Tuning a minibinder against a Nocardia FCD domain-containing protein

The starting design is a helical minibinder of 84 residues that lies across a mostly helical target, an FCD domain-containing protein from Nocardia (possibly just one domain of it).

Target sequence: MTWTELHHRTEIVHTVLARAAIDPNDPALFAGIAELDTLFGGVDGLLRALANRWDNHLRVKLELAEIDGRTPLEAYLELAAEQPALRGLLDAHPAIGQTTRERALAR

Starting binder: GPLPPMTPAERQEAMDRFEREIADISPEEAEEKEREAEEEENPAVRFMFRDAFRYLKENMGKEDPEVLQDRAHYIALARYRRSQ

A model of the two together, with the target as the first chain:
Amino acid sequence: MTWTELHHRTEIVHTVLARAAIDPNDPALFAGIAELDTLFGGVDGLLRALANRWDNHLRVKLELAEIDGRTPLEAYLELAAEQPALRGLLDAHPAIGQTTRERALAR
Amino acid sequence: GPLPPMTPAERQEAMDRFEREIADISPEEAEEKEREAEEEENPAVRFMFRDAFRYLKENMGKEDPEVLQDRAHYIALARYRRSQ
């Protein structure tokens, strides 16, 4: 992936998360996004990328929690408090977000 | 002494800004951003950004940009926690 592609993907992610912060069930959540098909392979690809974003951030929180002597649940709750729009979006699209939550809690 | 804690919302806003900055960055800009991070008024943001941009300066071109972004994000959060 090039830095230019990362820029465009990052702007799409922030656009969608801003919409989800207002209403994660908005029927226009993914509407009017240029390059969505090209950069993510459509809505399903974007949802997989967002689930992967959650997993990567949670992995970091879990690693830091182990160093700090905090529990995995504390790490999860901290991430959920920091990124409520991402969590809400993934909860509203449960085919992807449900698996992510289940893995975090099973650890 | 320890820095004042940021709220969860403030941490997310700082990390969102950081993520946007590294997505627009060239290799030459990573060195400049490391120096500019010392100008941040919030000491917590200053520590987060300085070490993350130093990492990017040293590692750009060696890995995929998305991997570098994820690792820089980890470094920023780890630096913030050590400043607590």
């Amino acid at each position: 992936m090039t830095w230019t592609e990362l820029h465009h993907r990052t702007e799409i992610v922030h656009t969608v998360l801003a919409r989800a912060a207002i209403d994660p069930n908005d029927p226009a959540l993914f509407a009017g996004i240029a390059e969505l098909d090209t950069l993510f392979g459509g809505v399903d690809g974007l949802l997989r990328a967002l689930a992967n974003r959650w997993d990567n951030h949670l992995r970091v929180k879990l690693e830091l929690a182990e160093i700090d002597g905090r529990t995995p649940l504390e790490a999860y709750l901290e991430l959920a408090a920091e990124q409520p729009a991402l969590r809400g979006l993934l909860d509203a699209h449960p085919a992807i977000g449900q698996t992510t939550r289940e893995r975090a809690l099973a650890r | 002494g320890p820095l004042p804690p940021m709220t969860p919302a403030e941490r997310q806003e700082a990390m969102d800004r950081f993520e946007r900055e590294i997505a627009d960055i060239s290799p030459e800009e990573a060195e400049e951003k490391e120096r500019e991070a010392e100008e941040e008024e919030n000491p917590a943001v200053r520590f987060m950004f300085r070490d993350a941009f130093r990492y990017l300066k040293e590692n750009m071109g060696k890995e995929d940009p998305e991997v570098l972004q994820d690792r820089a994000h980890y470094i920023a959060l780890a630096r913030y926690r050590r400043s607590q």

On the binder's first helix, Arg11 forms salt bridges with the target's Glu78 and Glu82, and Glu19 forms one with Arg53. Binder residues Met60, Pro65 and Leu68 gather around the target's Trp3, while the fourth helix runs along the target's His57, Val60 and Leu64.

Every structure and verdict on binding here is computed, not measured. Each step makes replacements in the best binder so far, the template, and is judged against it. Replaced residues are always the binder's, and the partners they touch are the target's.

The first step is I22L/D70E. Ile22, in a loop, grazes Trp3, and Asp70, on the fourth helix, hydrogen-bonds to Asn56. By the model, the variant is much less likely to bind. It has no reliable pose, so contacts cannot explain why.

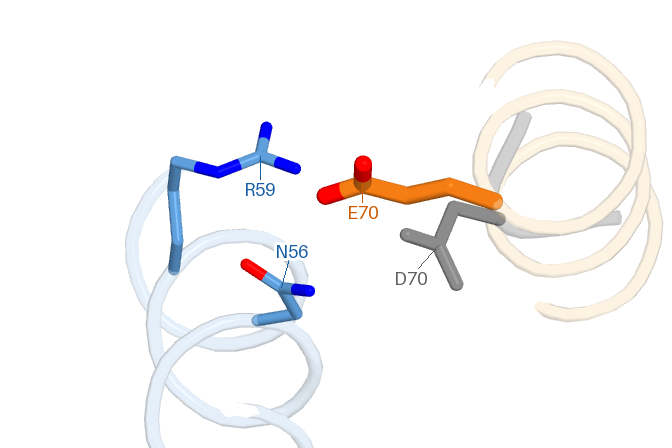
D70E overlaid on the template's pose near Asn56 and Arg59, with the old side chain gray, the new one orange and target residues blue. Dashes in these pictures mark polar contacts in a single prediction; only those that persist from model to model count as bonds in the text.

D24E/P65E/L68Y changes Asp24, a loop residue hydrogen-bonded to His7, and two fourth-helix residues resting on Trp3, with Pro65 also touching Met1. Predicted binding becomes far less likely. No convincing pose emerges; a charged glutamate may suit that greasy patch poorly.

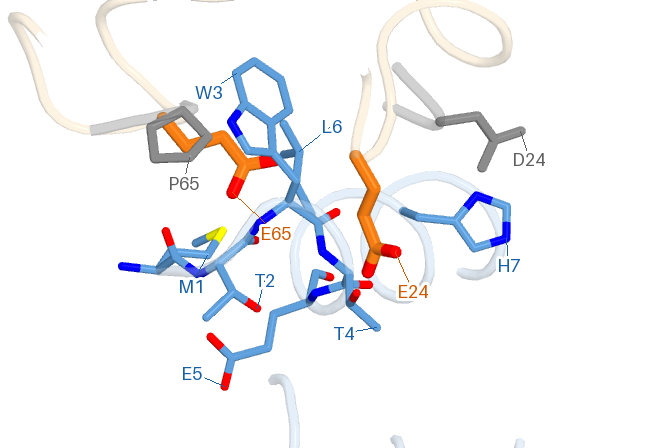
P65E and D24E overlaid on the template's pose, beside target residues Met1 through His7.

In P8L/A78I, first-helix Pro8 lies against Ala81 and Glu82, and fourth-helix Ala78 just reaches Leu64. The model finds binding much less likely and cannot place the binder with confidence. Both replacements add bulk, so crowding is possible.

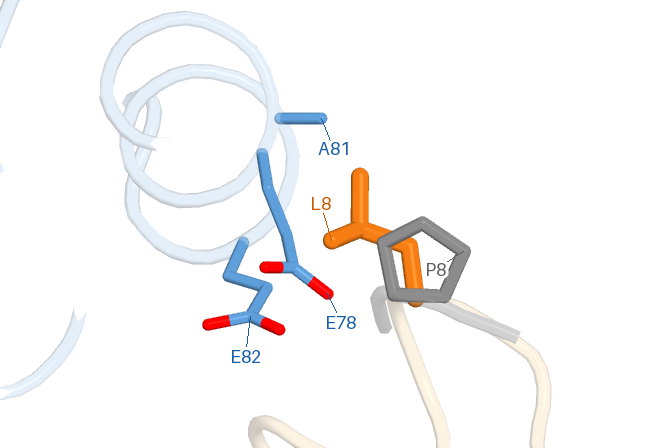
P8L overlaid on the template's pose near the target's Glu78, Ala81 and Glu82.

Next comes E19Y/D64N. Besides pairing with Arg53, Glu19 touches Thr10 and hydrogen-bonds to His14, while the loop residue Asp64 bonds to Met1's backbone. This version is less likely to bind, by the model. Its pose is uncertain, but tyrosine lacks the charge for that salt bridge.

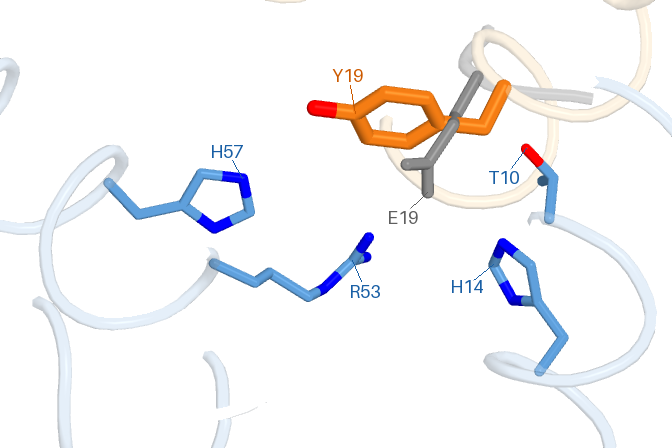
E19Y overlaid on the template's pose among the target's Thr10, His14, Arg53 and His57.

A23Q/D24H/A78S alters the loop where Ala23 rests on His7 and Thr10 and Asp24 bonds to His7, plus Ala78's light contact with Leu64. The computed chance of binding drops sharply. Without a dependable pose, the cause stays open.

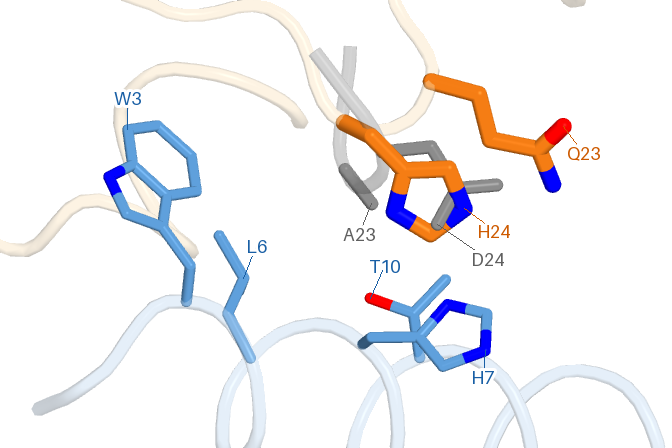
A23Q and D24H beside the target's Trp3, Leu6, His7 and Thr10.

With I22T/M60L/H73F, the old contacts are Ile22 brushing Trp3, the loop's Met60 lying against it, and fourth-helix His73 leaning on His57. The model rates this design much more likely to bind, and it becomes the template. Thr22 still brushes Trp3, Leu60 packs against it, and Phe73 has no steady partner. The binder's Gln69 now also meets Trp3, and Asp70 hydrogen-bonds to His57. The fourth helix may sit better, though no single replacement can take the credit.

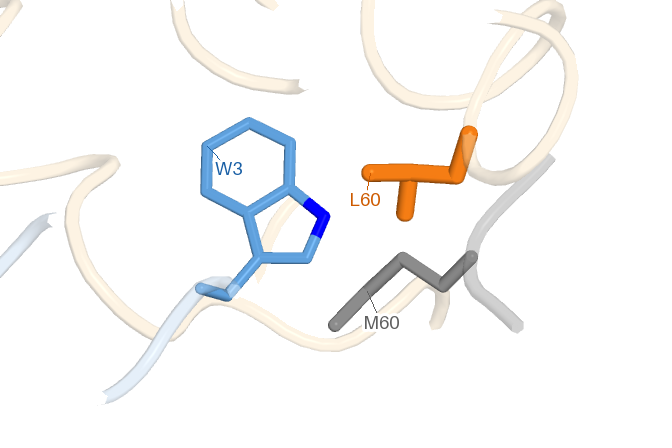
M60L next to the target's Trp3.

A23G/L60P replaces Ala23, on His7, and the new Leu60, on Trp3. Binding is less likely, according to the model. Gly23 only skims Trp3 and Leu6, Pro60 loses steady contact, and the binder's Pro8 and Arg11 lose links to Glu82. Giving up nonpolar packing in both loops is a plausible cause.

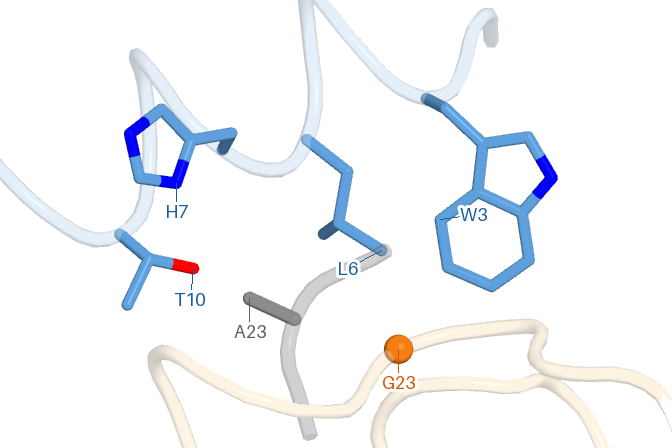
A23G near the target's Trp3, Leu6, His7 and Thr10.

Q12A/I25L involves first-helix Gln12, which rests on Glu82, and Ile25, a loop residue at the edge of Trp3. The result is more likely to bind, by the model, and is the new template. Ala12 hardly reaches Glu82, but Leu25 settles against Trp3, and the binder's Met15 and Pro65 pick up His57 and Met1. Leucine's shape may fit the indole ring better, although its effect is not isolated.

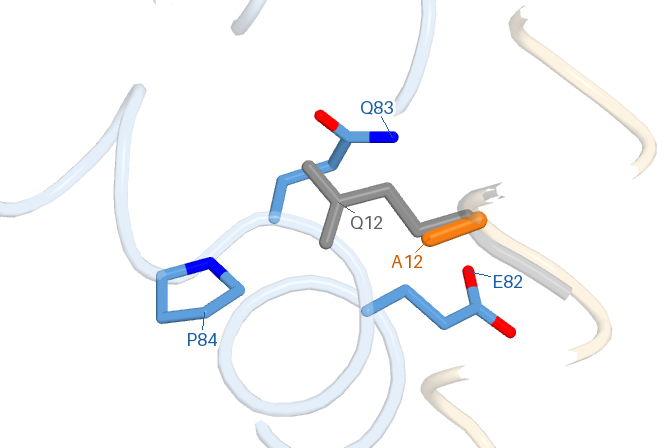
Q12A beside the target's Glu82, Gln83 and Pro84.

In L25A/V67E/Y74R, Leu25 starts on Trp3; on the fourth helix, Val67 grazes Asn56 and Tyr74 lies across His57, Val60 and Lys61. Modelled binding is far less likely. Ala25 still touches Trp3 and Glu67 finds no partner. Arg74 keeps Val60 but sits near the target's Arg59, and the binder's Arg71 and Arg82 lose their salt bridges. Trading an aromatic ring for a repelled charge probably contributes.

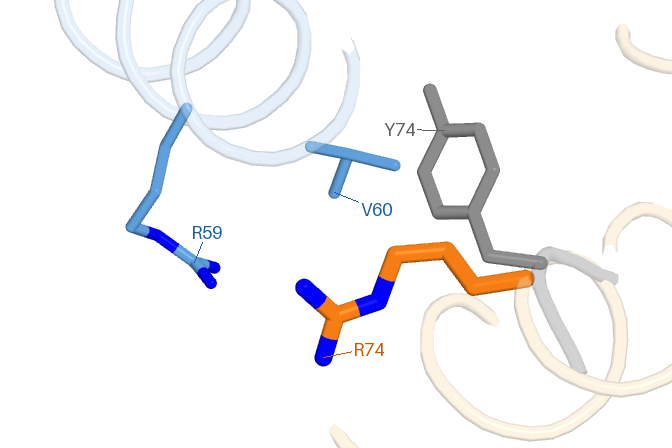
Y74R near the target's Arg59 and Val60, with the old binder overlaid on the new pose.

L56F/L60E/R81K changes two leucines on Trp3, one from the third helix, and fourth-helix Arg81, which pairs with Glu78 close to the target's Arg70. The model considers this much less likely to bind. Phe56 stays on Trp3, and Lys81 keeps the bridge but approaches Lys61. Glu60 scarcely touches Trp3, suggesting that charge is a poor substitute for nonpolar packing there.

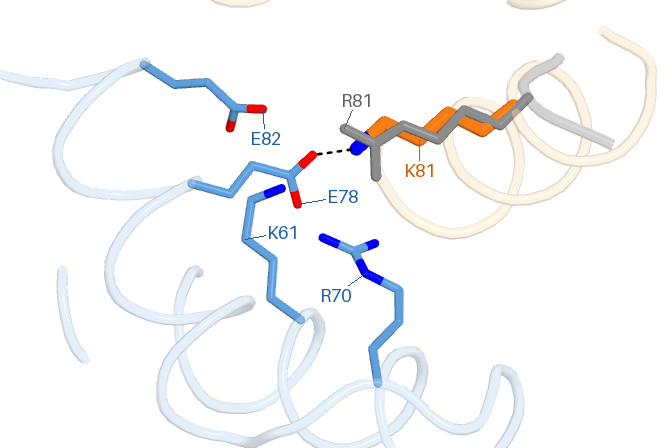
R81K among the target's Lys61, Arg70, Glu78 and Glu82.

D16N/T22Y/P65K replaces first-helix Asp16, against His14, along with Thr22, now against Trp3, and Pro65, against Met1 and Trp3. The predicted likelihood of binding falls steeply. Asn16 holds its contact, but Tyr22 barely reaches Trp3, Lys65 loses Met1, and the binder's Leu25 leaves Trp3. The larger side chains may disturb the cluster around the tryptophan.

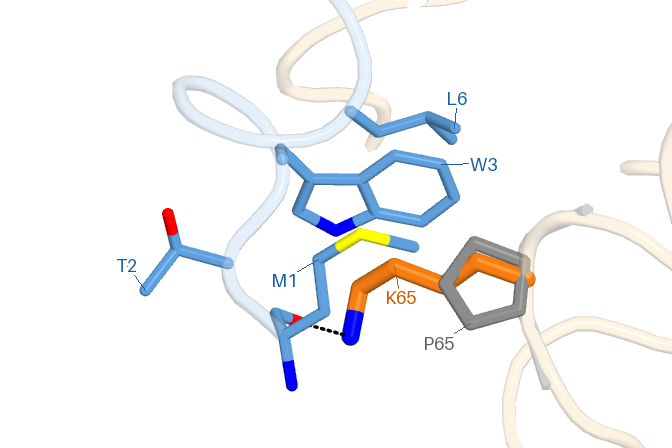
P65K beside the target's Met1, Thr2, Trp3 and Leu6.

Along the fourth helix, P65S/L77V/R82F changes Pro65 on Met1 and Trp3, Leu77 at the fringe of Lys61 and Glu82, and Arg82, paired with Asp68. The variant is far less likely to bind in the model, and has no trustworthy pose. Losing the proline's packing or the salt bridge could each matter.

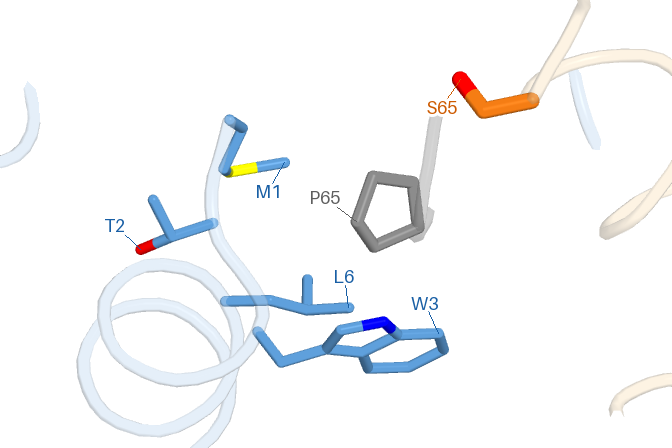
P65S overlaid on the template's pose near the target's Met1, Thr2, Trp3 and Leu6.

D16G/E66R takes Asp16 from beside His14 and fourth-helix Glu66 from beside Met1 and Leu6. By the model, binding becomes much less likely. Gly16 hardly meets His14, and Arg66 keeps only Met1. Packing thins at both sites, and glycine may also loosen the first helix.

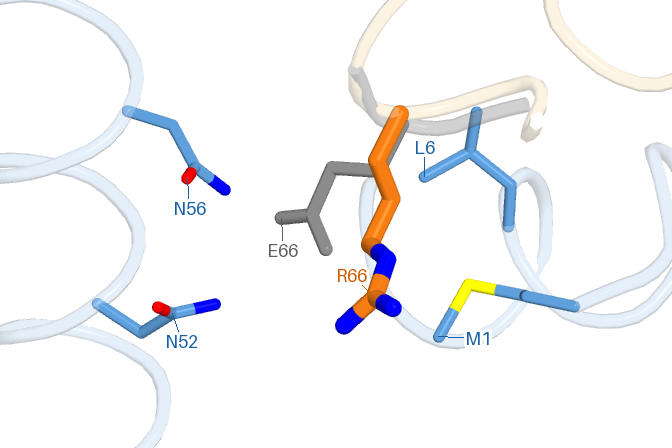
E66R near the target's Met1, Leu6, Asn52 and Asn56.

D70G/R71Q/R81Y removes three fourth-helix charges: Asp70, bonded to His57, and Arg71 and Arg81, paired with Glu63 and Glu78. The prediction is that binding is far less likely. Gly70 and Gln71 only graze His57 and Val60, and Tyr81 has no steady contact. The binder's Tyr74 gains a hydrogen bond to Gln83, apparently too little to offset the lost bridges.

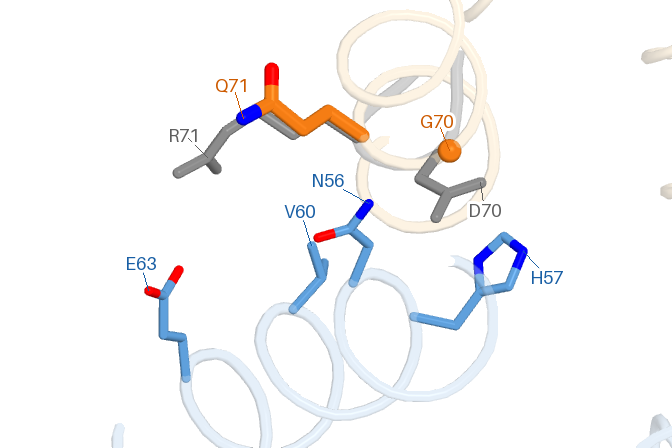
D70G and R71Q beside the target's Asn56, His57, Val60 and Glu63.

A23L/Y74E replaces Ala23, on His7, and Tyr74, spanning His57, Val60 and Lys61. This pair leaves the binder much less likely to bind, by the model, with no firm pose. Glutamate cannot supply the ring's broad surface, and leucine may crowd the loop.

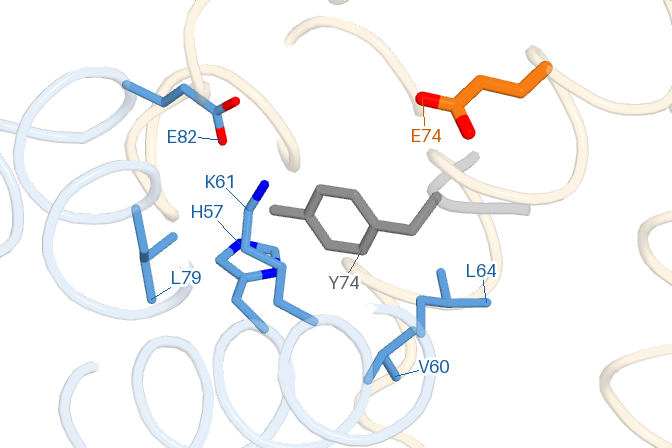
Y74E overlaid on the template's pose near the target's His57, Val60, Lys61 and Leu64.

In E19G/R20K/L25V, Glu19 holds His14 and Arg53, its helix neighbor Arg20 brushes His7 and His14, and Leu25 rests on Trp3. Computed binding turns far less likely. The pose is unresolved, though glycine can make neither of Glu19's side-chain bonds.

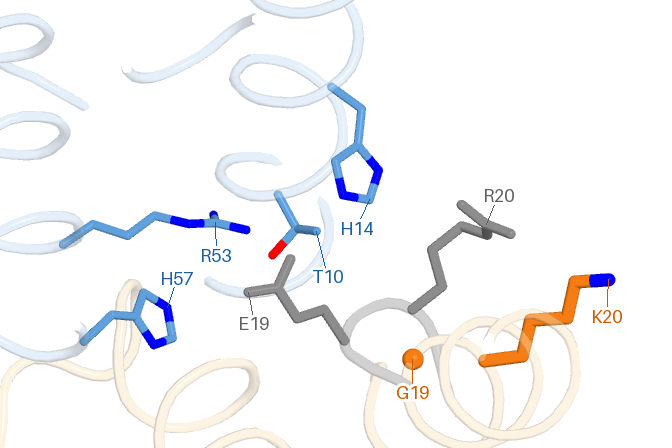
E19G and R20K near the target's Thr10, His14, Arg53 and His57.

D70Q/R71K/A78Y changes Asp70, bonded to His57, Arg71, paired with Glu63, and Ala78, now packed against Leu64. The model judges binding much less likely and offers no confident placement. Glutamine and tyrosine may be too large for this face of the helix.

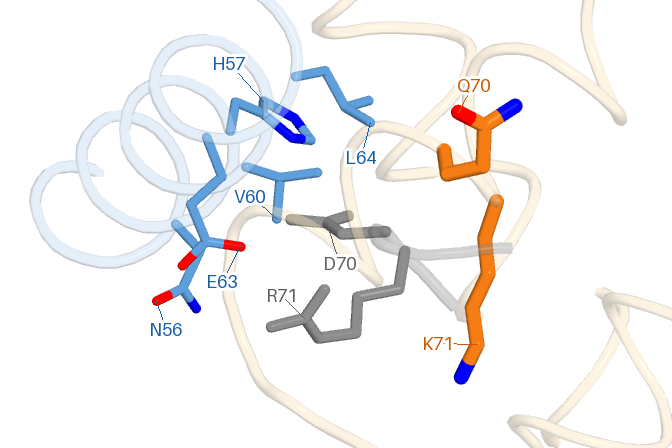
D70Q and R71K overlaid on the template's pose near the target's Asn56, His57, Val60 and Glu63.

R11H/L25A/I75F replaces Arg11, paired with Glu78 and Glu82, Leu25 on Trp3, and fourth-helix Ile75 on Leu64. The design is far less likely to bind, the model says. His11 hydrogen-bonds to Glu82 and Ala25 retains Trp3, but Phe75 loses steady contact. The binder's Arg71 and Arg82 also lose their bridges, so weaker charge pairing is a likely factor.

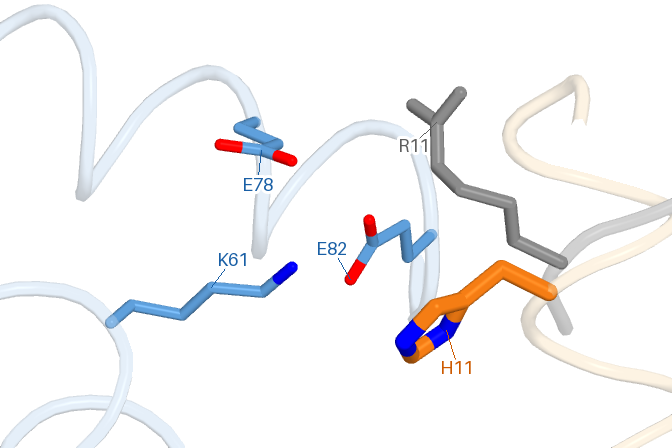
R11H beside the target's Lys61, Glu78 and Glu82.

D51E/D70A changes third-helix Asp51, which has no steady partner, and Asp70, hydrogen-bonded to His57. By the model, this variant is more likely to bind, and it takes over as template. Glu51 also makes no steady contact, while Ala70 packs against His57 and the binder's Tyr74 bonds to Gln83. A small, helix-friendly residue may fit better here, though Glu51 could contribute indirectly.

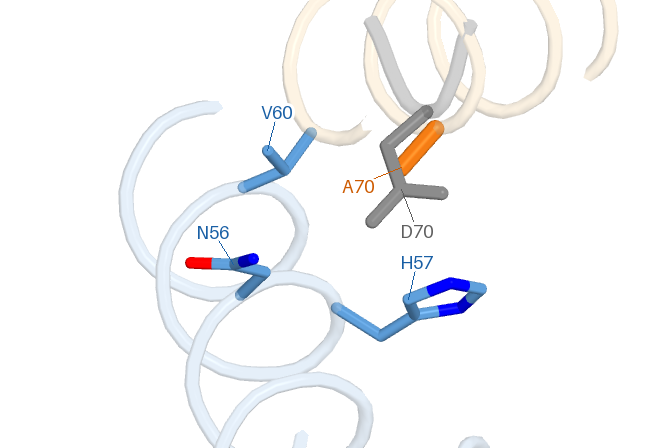
D70A near the target's Asn56, His57 and Val60.

That design is the best overall. It carries Q12A/I22T/I25L/D51E/M60L/D70A/H73F, has a confidently modelled interface, and is predicted to be much more likely to bind than the start.

Final binder: GPLPPMTPAERAEAMDRFERETADLSPEEAEEKEREAEEEENPAVRFMFREAFRYLKENLGKEDPEVLQARAFYIALARYRRSQ

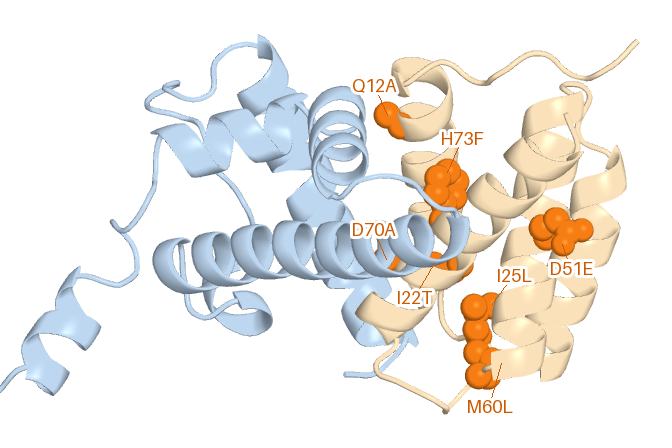
The final complex, with the target pale blue, the binder pale orange and side chains that differ from the start as orange spheres.

Because replacements came in groups, the lessons are inferences. The predictions favor enclosing the target's Trp3 in compact, uncharged side chains: the binder's Thr22, Leu25, Leu56, Leu60 and Pro65. They favor small alanines at binder positions 23 and 70, against His7 and His57, an aromatic Tyr74 across His57, Val60 and Lys61, and aliphatic Ile75 on Leu64.

Around that packing, they favor matched charges: the binder's Glu19 with the target's Arg53, and the binder's Arg11, Arg71, Arg81 and Arg82 with the target's Glu82, Glu63, Glu78 and Asp68, respectively. They disfavor variants that put charge at positions 60, 65 or 74, add bulk at 23, 70 or 78, swap contact residues for glycine, or break those salt bridges.